Interviewer: The target is an RNA polymerase sigma factor from Eubacteriales: MMECDLILQAQNGNTEAMNRLIIHYYPMVFAFFYRNTNQYHQSKDLTQEVFIKMVVAISKYRPQSKFKSWLFTIASNHLKNYYRSRSRHPEPAELEENIPASFDEAEEIAVRNDIRDALLELPREQKEVIILHYYQEFSFREIAEITGENESTLKARARYGLNKLRSKWGGS

The starting nanobody, numbered sequentially, is: DVQLQESGGGLVQAGGSLRLSCAASGSILNFNTFGWWRQAPGKEREFVARITIIGLAKLADSVKGRFTISIDSAENTLALQMNRLKPEDTAVYYCFARFIRQYWGQGTQVTVSS

The two are predicted to dock like this:
Amino acid sequence: MMECDLILQAQNGNTEAMNRLIIHYYPMVFAFFYRNTNQYHQSKDLTQEVFIKMVVAISKYRPQSKFKSWLFTIASNHLKNYYRSRSRHPEPAELEENIPASFDEAEEIAVRNDIRDALLELPREQKEVIILHYYQEFSFREIAEITGENESTLKARARYGLNKLRSKWGGS
Amino acid sequence: DVQLQESGGGLVQAGGSLRLSCAASGSILNFNTFGWWRQAPGKEREFVARITIIGLAKLADSVKGRFTISIDSAENTLALQMNRLKPEDTAVYYCFARFIRQYWGQGTQVTVSS
């Protein structure tokens, strides 16, 4: 079944179509939050909250934009709200790596200095653009629609962010 | 519940080339890092190469200049181009992909005869 058919059915109240959309996009939205925040449990909560917003708002979606771009507009706005809330109501410090231990010791040694560590060092705005452009494959025009920022600013943020990542990984 | 499938292994004469591929059951965009490890009989597993979606790659010193790692997001595959192969490159080659957890393929045998 084509995605456009699933979206139309979900807009008309079909719960199976809605569930298929959620299952399809869940890993992408979760990865977006986790890459931006490095907060495993909070990323699960943020992702669930985005899909609740999607379900409420899907009747307003129009095919002028790609569905993925529309969904990530909701996610990007939710990320900004998350950052605002943390800034006003700081939580107690917790370990940034909250994932279950499941690595082989040899694997851990070999992947030391993972790109995840370098991403954590980027300013939030540079990190988001890198994630949206490289991991979600949005064009800078699409990112401008998603974030509300102008395209030239986004290109500059991506350039500065990528240069910092290259420096951290030791110039190969 | 990610599955990785290697292909392209086999027997090759020294100086020859092979191209290994690794296909993922889910989108490779859901991962941060991809790569290859290898294990020769009686030896410990050895890092070969890694790459990210943004194109930052690192290779082990023993294969620099001979091996190239690449990603094809359109084909949803990871590849290892191995040139100027040596008998010392004989091993089972495993692909891996990592986001939160690290997943391994089943391995593909590469045998380099003199």
């Amino acid at each position: 079944m084509m995605e456009c058919d699933l979206i139309l059915q979900a807009q008309n109240g079909n719960t199976e179509a809605m569930n298929r959309l959620i299952i399809h996009y869940y890993p992408m939205v979760f990865a977006f939050f986790y890459r931006n925040t490095n907060q495993y449990h909070q990323s699960k909560d943020l992702t669930q909250e985005v899909f609740i917003k999607m379900v409420v708002a899907i009747s307003k979606y129009r095919p002028q934009s790609k569905f993925k771009s529309w969904l990530f507009t909701i996610a990007s706005n939710h990320l900004k709200n998350y950052y605002r809330s943390r800034s006003r109501h700081p939580e107690p410090a917790e370990l940034e790596e909250n994932i279950p231990a499941s690595f082989d010791e040899a694997e851990e040694i070999a992947v030391r200095n993972d790109i995840r560590d370098a991403l954590l060092e980027l300013p939030r705005e540079q990190k988001e653009v890198i994630i949206l452009h490289y991991y979600q494959e949005f064009s800078f025009r699409e990112i401008a629609e998603i974030t509300g920022e102008n395209e030239s600013t986004l290109k500059a943020r991506a350039r500065y962010g990528l240069n910092k990542l290259r420096s951290k990984w030791g110039g190969s | 519940d990610v599955q990785l499938q290697e292909s392209g292994g086999g027997l090759v004469q020294a100086g020859g080339s092979l191209r290994l591929s690794c296909a993922a059951s889910g989108s490779i965009l859901n991962f941060n890092t991809f790569g290859w490890w290898r294990q020769a009989p009686g030896k410990e597993r050895e890092f070969v190469a890694r790459i990210t979606i943004i194109g930052l790659a690192k290779l082990a010193d023993s294969v620099k200049g001979r091996f190239t790692i690449s990603i094809d997001s359109a084909e949803n595959t990871l590849a290892l181009q191995m040139n100027r192969l040596k008998p010392e490159d004989t091993a089972v080659y495993y692909c891996f992909a990592r986001f939160i957890r690290q997943y391994w393929g089943q391995g593909t045998q590469v045998t380099v005869s003199s």

Designer: All structures and binding changes here are computed predictions, not measurements.

Interviewer: Binder Ile100, in CDR3, touches target Phe30, Tyr34, Tyr40 and Ile99. How would you classify Ile100 to Leu: stronger, weaker or unchanged?

Designer: No change is predicted, so the starting design remains the baseline. Leucine misses Ile99 but keeps the aromatic contacts, which may matter more.

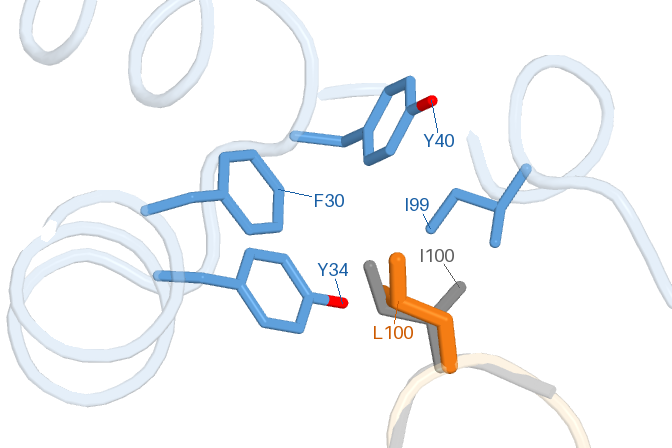
Ile100 to Leu, old side chain gray and new orange, with target Phe30, Tyr34, Tyr40 and Ile99 blue. The close-ups each come from a single predicted structure, whose polar contacts are dashed; the text follows the consensus of the predictions, so the two can differ.

Interviewer: In CDR1, Asn32 hydrogen-bonds to target Arg35 and touches Ile115. What happens with Asn32 to Asp?

Designer: Predicted binding increases, making this the baseline. Aspartate keeps Ile115 and forms salt bridges with target Arg35 and Arg116, so complementary charge probably helps.

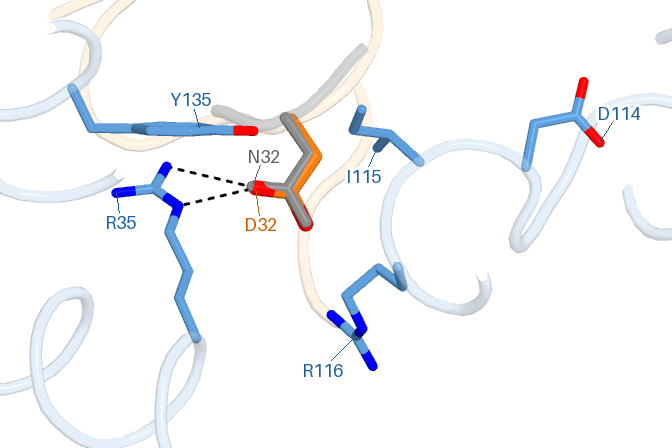
Asn32 to Asp, with target Arg35, Ile115 and Arg116.

Interviewer: In CDR2, Ile54 lies against target Ile115, Tyr134 and Tyr135. Does Ile54 to Met change the hold?

Designer: Yes, it is predicted to hold better, and we carry it forward. The longer, flexible methionine also reaches target Leu162 and Leu165, apparently filling a hydrophobic pocket.

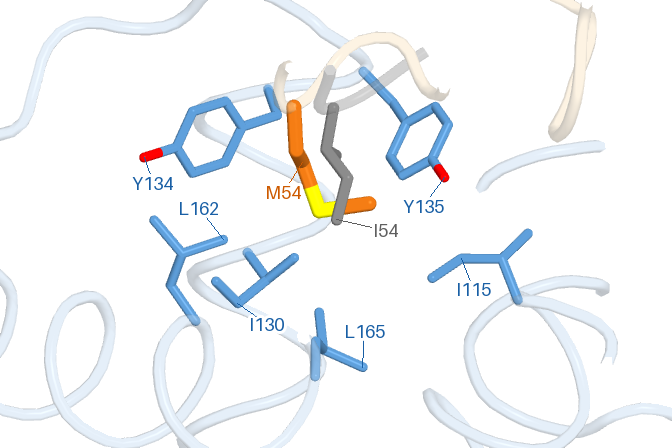
Ile54 to Met, with target Tyr134, Leu162 and Leu165.

Interviewer: Met54 occupies that pocket. Binder Leu29 touches target Glu137 and makes a backbone hydrogen bond to Arg35, which binder Asn30 grazes. Might Leu29 to Ala, Asn30 to Arg and Met54 to Val together bind more poorly?

Designer: Yes, far poorer binding is expected. Arg30 takes over the backbone bond and Ala29 adds target Tyr135, but Val54 retains only Tyr134 and Leu162. An underfilled pocket is plausible, though no mutation is isolated.

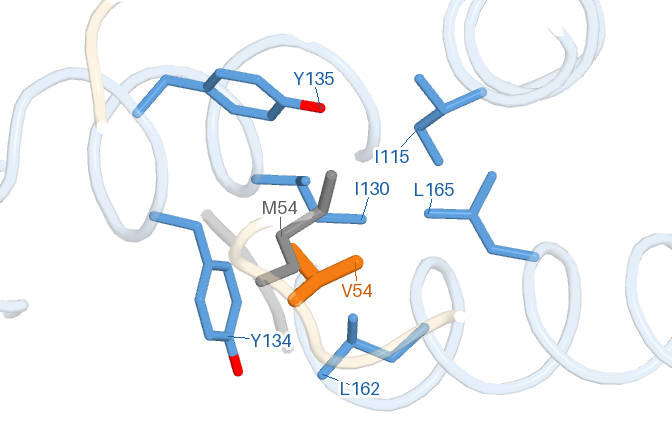
Met54 to Val, with target Ile115, Tyr134 and Leu162.

Interviewer: Arg101 in CDR3 has no consistent target partner. Would Arg101 to Pro loosen the hold?

Designer: Yes, the modelled hold loosens. Proline has no partner either, so contacts don't explain it; it may constrain the loop unfavorably.

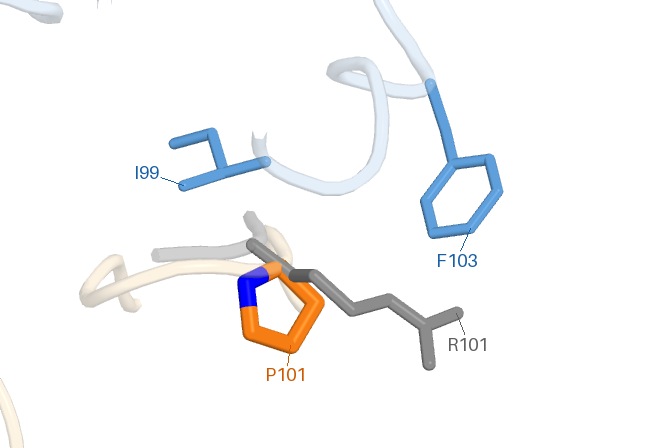
Arg101 to Pro, with target Ile99 and Phe103.

Interviewer: Binder Thr52 touches target Ile115 and Trp169; binder Phe99 meets target Phe30, Ala31, Tyr34 and Arg35; binder Gln102 brushes target Glu108. Is a candidate with Thr52 to Asn, Phe99 to Trp and Gln102 to Tyr stronger, weaker or unchanged?

Designer: Weaker, by prediction. Asn52 and Trp99 keep their neighbors, Trp99 adds a backbone bond to target Arg116, and Tyr102 meets Val111. Binder Phe31 loses its backbone bond to Arg35, so the combined bulk may shift the fit.

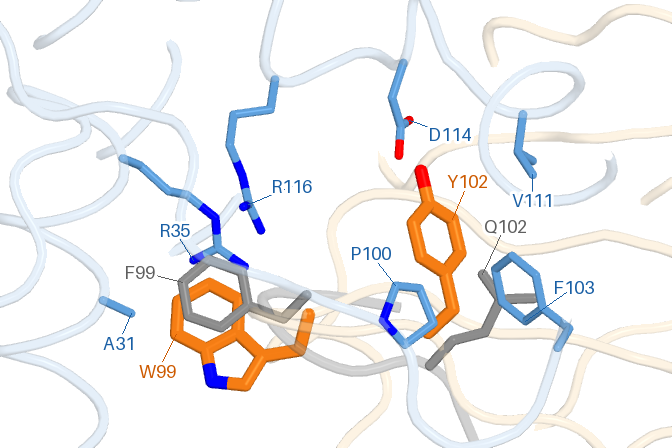
Phe99 to Trp and Gln102 to Tyr, with target Arg35, Val111 and Arg116.

Interviewer: Leu56 in CDR2 rests on target Leu162, Leu165, Arg166 and Trp169. What does Leu56 to Val do?

Designer: Computed binding decreases. Valine loses both leucines, probably because it is too short.

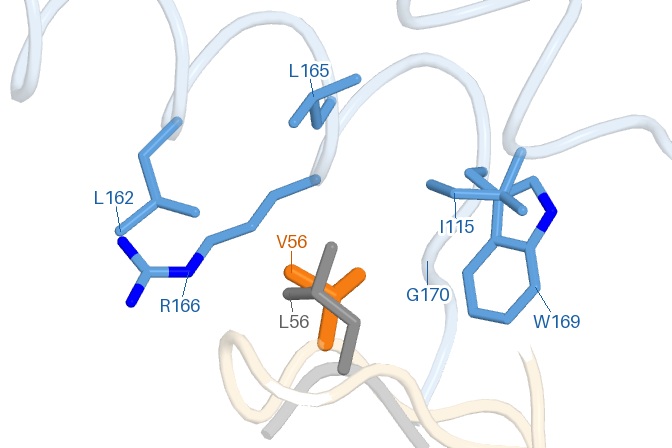
Leu56 to Val, with target Leu162, Leu165 and Trp169.

Interviewer: Leu56 has those same partners, binder Ile51 grazes target Trp169, and binder Arg98 pairs with target Asp114 near the like-charged Arg116. Do Ile51 to Leu, Leu56 to Ile and Arg98 to Leu together alter the hold?

Designer: Not really; the prediction is similar and the baseline stays. Leu51 makes no lasting contact, Ile56 keeps its partners, and Leu98 touches target Val111 and Asn113. New packing and less repulsion may offset the lost salt bridge.

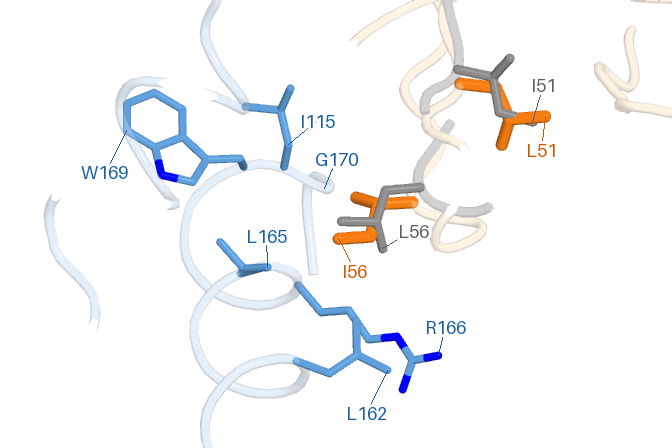
Leu56 to Ile and Ile51 to Leu, with target Leu162, Leu165 and Trp169.

Interviewer: Binder Asp32 pairs with target Arg35 and touches Ile115. Might Asp32 to Tyr bind more poorly?

Designer: Yes, much poorer binding is expected. No reliable pose emerges, so new contacts are unknown. Lost charge and added bulk are plausible causes.

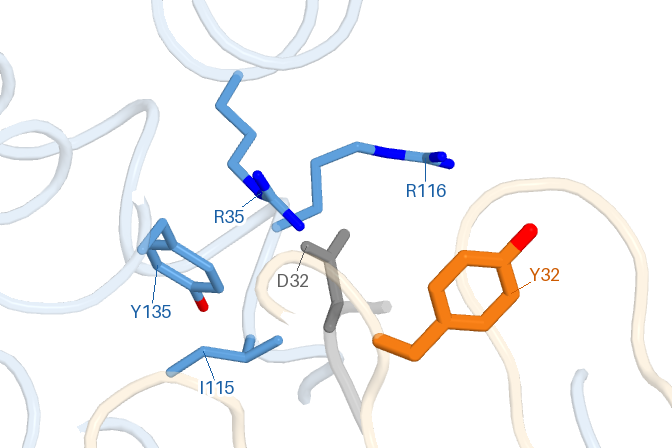
Asp32 to Tyr, overlaid on the baseline pose, with target Arg35 and Arg116.

Interviewer: Ile53 in CDR2 leans on target Tyr134 and Tyr135. Would Ile53 to Leu loosen the hold?

Designer: No, the predicted hold is about the same, and Ile53 stays. Leucine keeps only Tyr135, suggesting some tolerance for shape here.

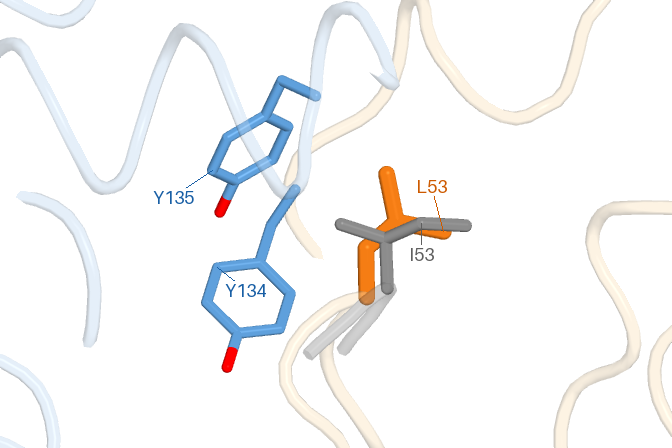
Ile53 to Leu, with target Tyr134 and Tyr135.

Interviewer: Binder Phe99 covers target Phe30, Ala31, Tyr34 and Arg35. Where does Phe99 to Ser fall: stronger, weaker or unchanged?

Designer: Weaker, as modelled. Serine merely brushes target Arg116, and seems too small and polar to cover that helical surface.

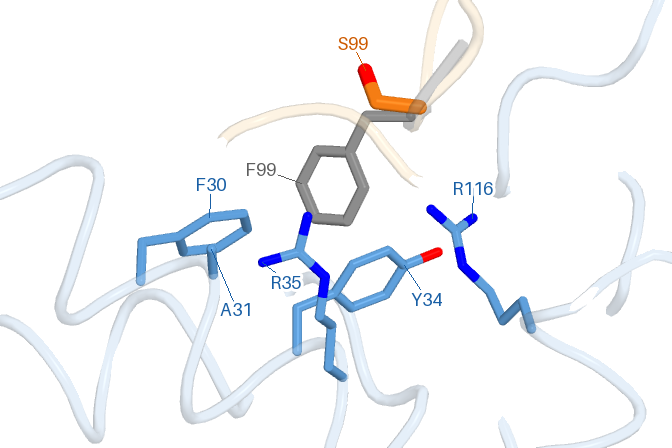
Phe99 to Ser, with target Phe30, Tyr34 and Arg116.

Interviewer: Binder Met54 sits among target Ile115, Tyr134, Tyr135, Leu162 and Leu165. What happens with Met54 to Ser?

Designer: Predicted binding falls sharply, and the binder cannot be placed confidently. Serine presumably leaves the hydrophobic pocket unfilled.

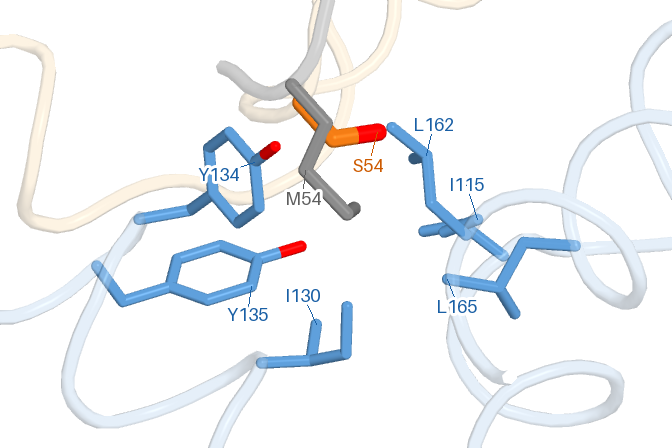
Met54 to Ser, overlaid on the baseline pose, with target Tyr134, Leu162 and Leu165.

Interviewer: Binder Arg50 touches target Trp169, Ile53 meets the two tyrosines, and Arg98 pairs with target Asp114 near Arg116. Does a candidate with Arg50 to His, Ile53 to Val and Arg98 to Lys hold differently?

Designer: Yes, it is predicted to hold better and becomes the baseline. His50 and Val53 keep those contacts, Lys98 hydrogen-bonds to target Val111's backbone, and binder Lys58 now pairs with Asp114. Less repulsion from Arg116 may help, but the mutations arrive together.

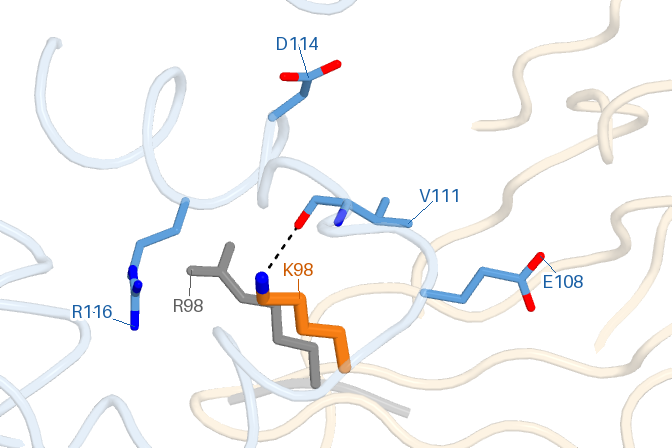
Arg98 to Lys, with target Val111, Asp114 and Arg116.

Interviewer: Binder His50 rests on target Trp169. Might reverting His50 to Arg weaken binding?

Designer: No, similar binding is expected, and His50 stays. Arginine keeps Trp169 and replaces binder Lys58 as Asp114's partner. The preceding gain therefore probably comes from Val53, Lys98 or both.

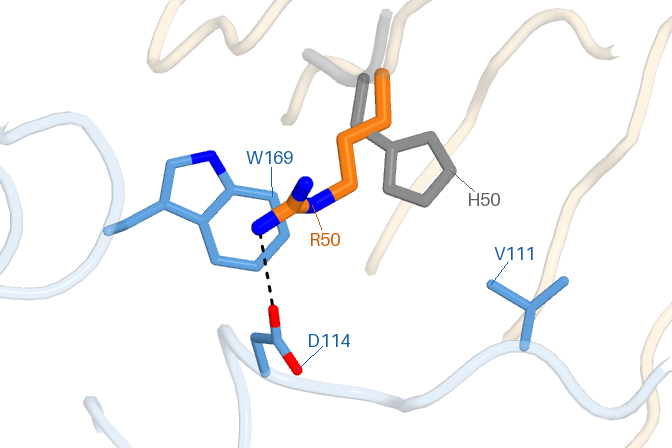
His50 to Arg, with target Asp114 and Trp169.

Interviewer: Binder Asp32 engages target Arg35, Asn113 and Ile115, while Phe96 and Lys98 in CDR3 contact target Val111. Would Asp32 to Glu, Phe96 to Arg and Lys98 to Ser together loosen the hold?

Designer: Yes, it loosens in the prediction. Glu32 keeps the salt bridge but trades Asn113 and Ile115 for a hydrogen bond to target Tyr135. Arg96 still touches Val111, while Ser98 disengages. Lost contacts around that target loop may be responsible, with no single mutation to blame.

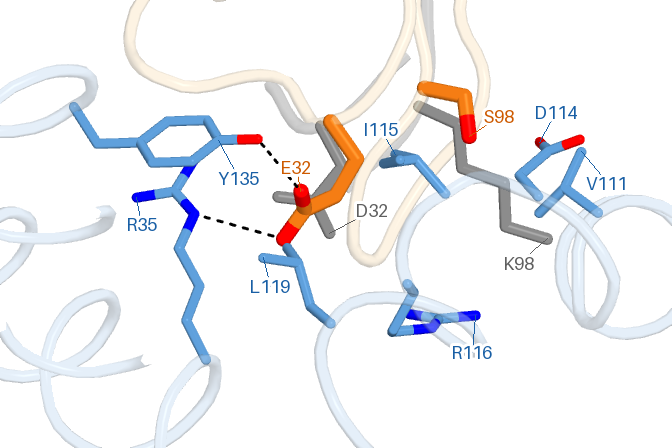
Asp32 to Glu and Lys98 to Ser, with target Arg35, Val111 and Tyr135.

Interviewer: Binder Lys98 hydrogen-bonds to target Val111's backbone. Is Lys98 to Asp stronger, weaker or unchanged?

Designer: Weaker binding is predicted. Aspartate only skims target Val111 and Arg112, and binder Phe99, Gln102 and Trp104 lose contacts with that loop. The likely reason is that a short acid cannot replace lysine as a hydrogen-bond donor.

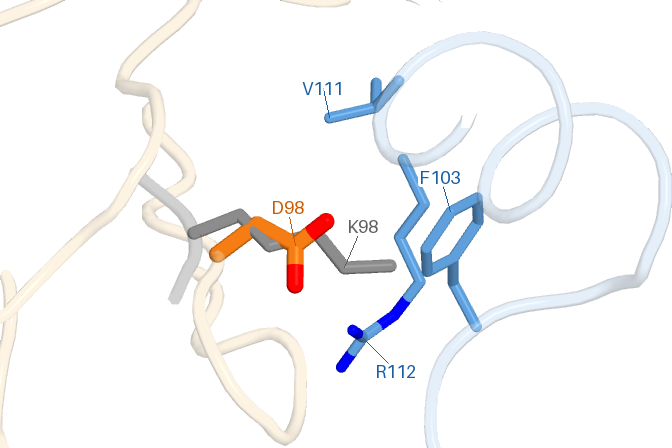
Lys98 to Asp, with target Phe103, Val111 and Arg112.

Interviewer: Which candidate is best overall?

Designer: The one carrying Asn32 to Asp, Arg50 to His, Ile53 to Val, Ile54 to Met and Arg98 to Lys. It has a confidently modelled interface and is predicted to bind far better than the start: DVQLQESGGGLVQAGGSLRLSCAASGSILNFDTFGWWRQAPGKEREFVAHITVMGLAKLADSVKGRFTISIDSAENTLALQMNRLKPEDTAVYYCFAKFIRQYWGQGTQVTVSS

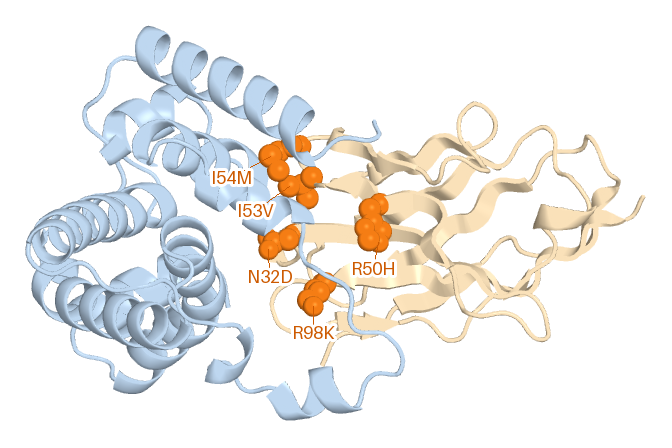
The final complex, target pale blue and binder pale orange, with mutated side chains as orange spheres.

Interviewer: What does this target want from a binder?

Designer: The predictions favor a compact acid at binder position 32, facing target Arg35. They favor methionine at 54, reaching from target Tyr134 and Tyr135 to Leu162 and Leu165, with leucine or perhaps isoleucine alongside at 56. In CDR3, they favor phenylalanine at 99 and isoleucine or leucine at 100 against target Phe30 and Tyr34, plus lysine at 98 bonding to the target's loop backbone. Binder positions 50 and 53 tolerate some variation.

They disfavor shrinking the side chains at 54, 56 or 99, and placing tyrosine at 32, aspartate at 98 or proline at 101.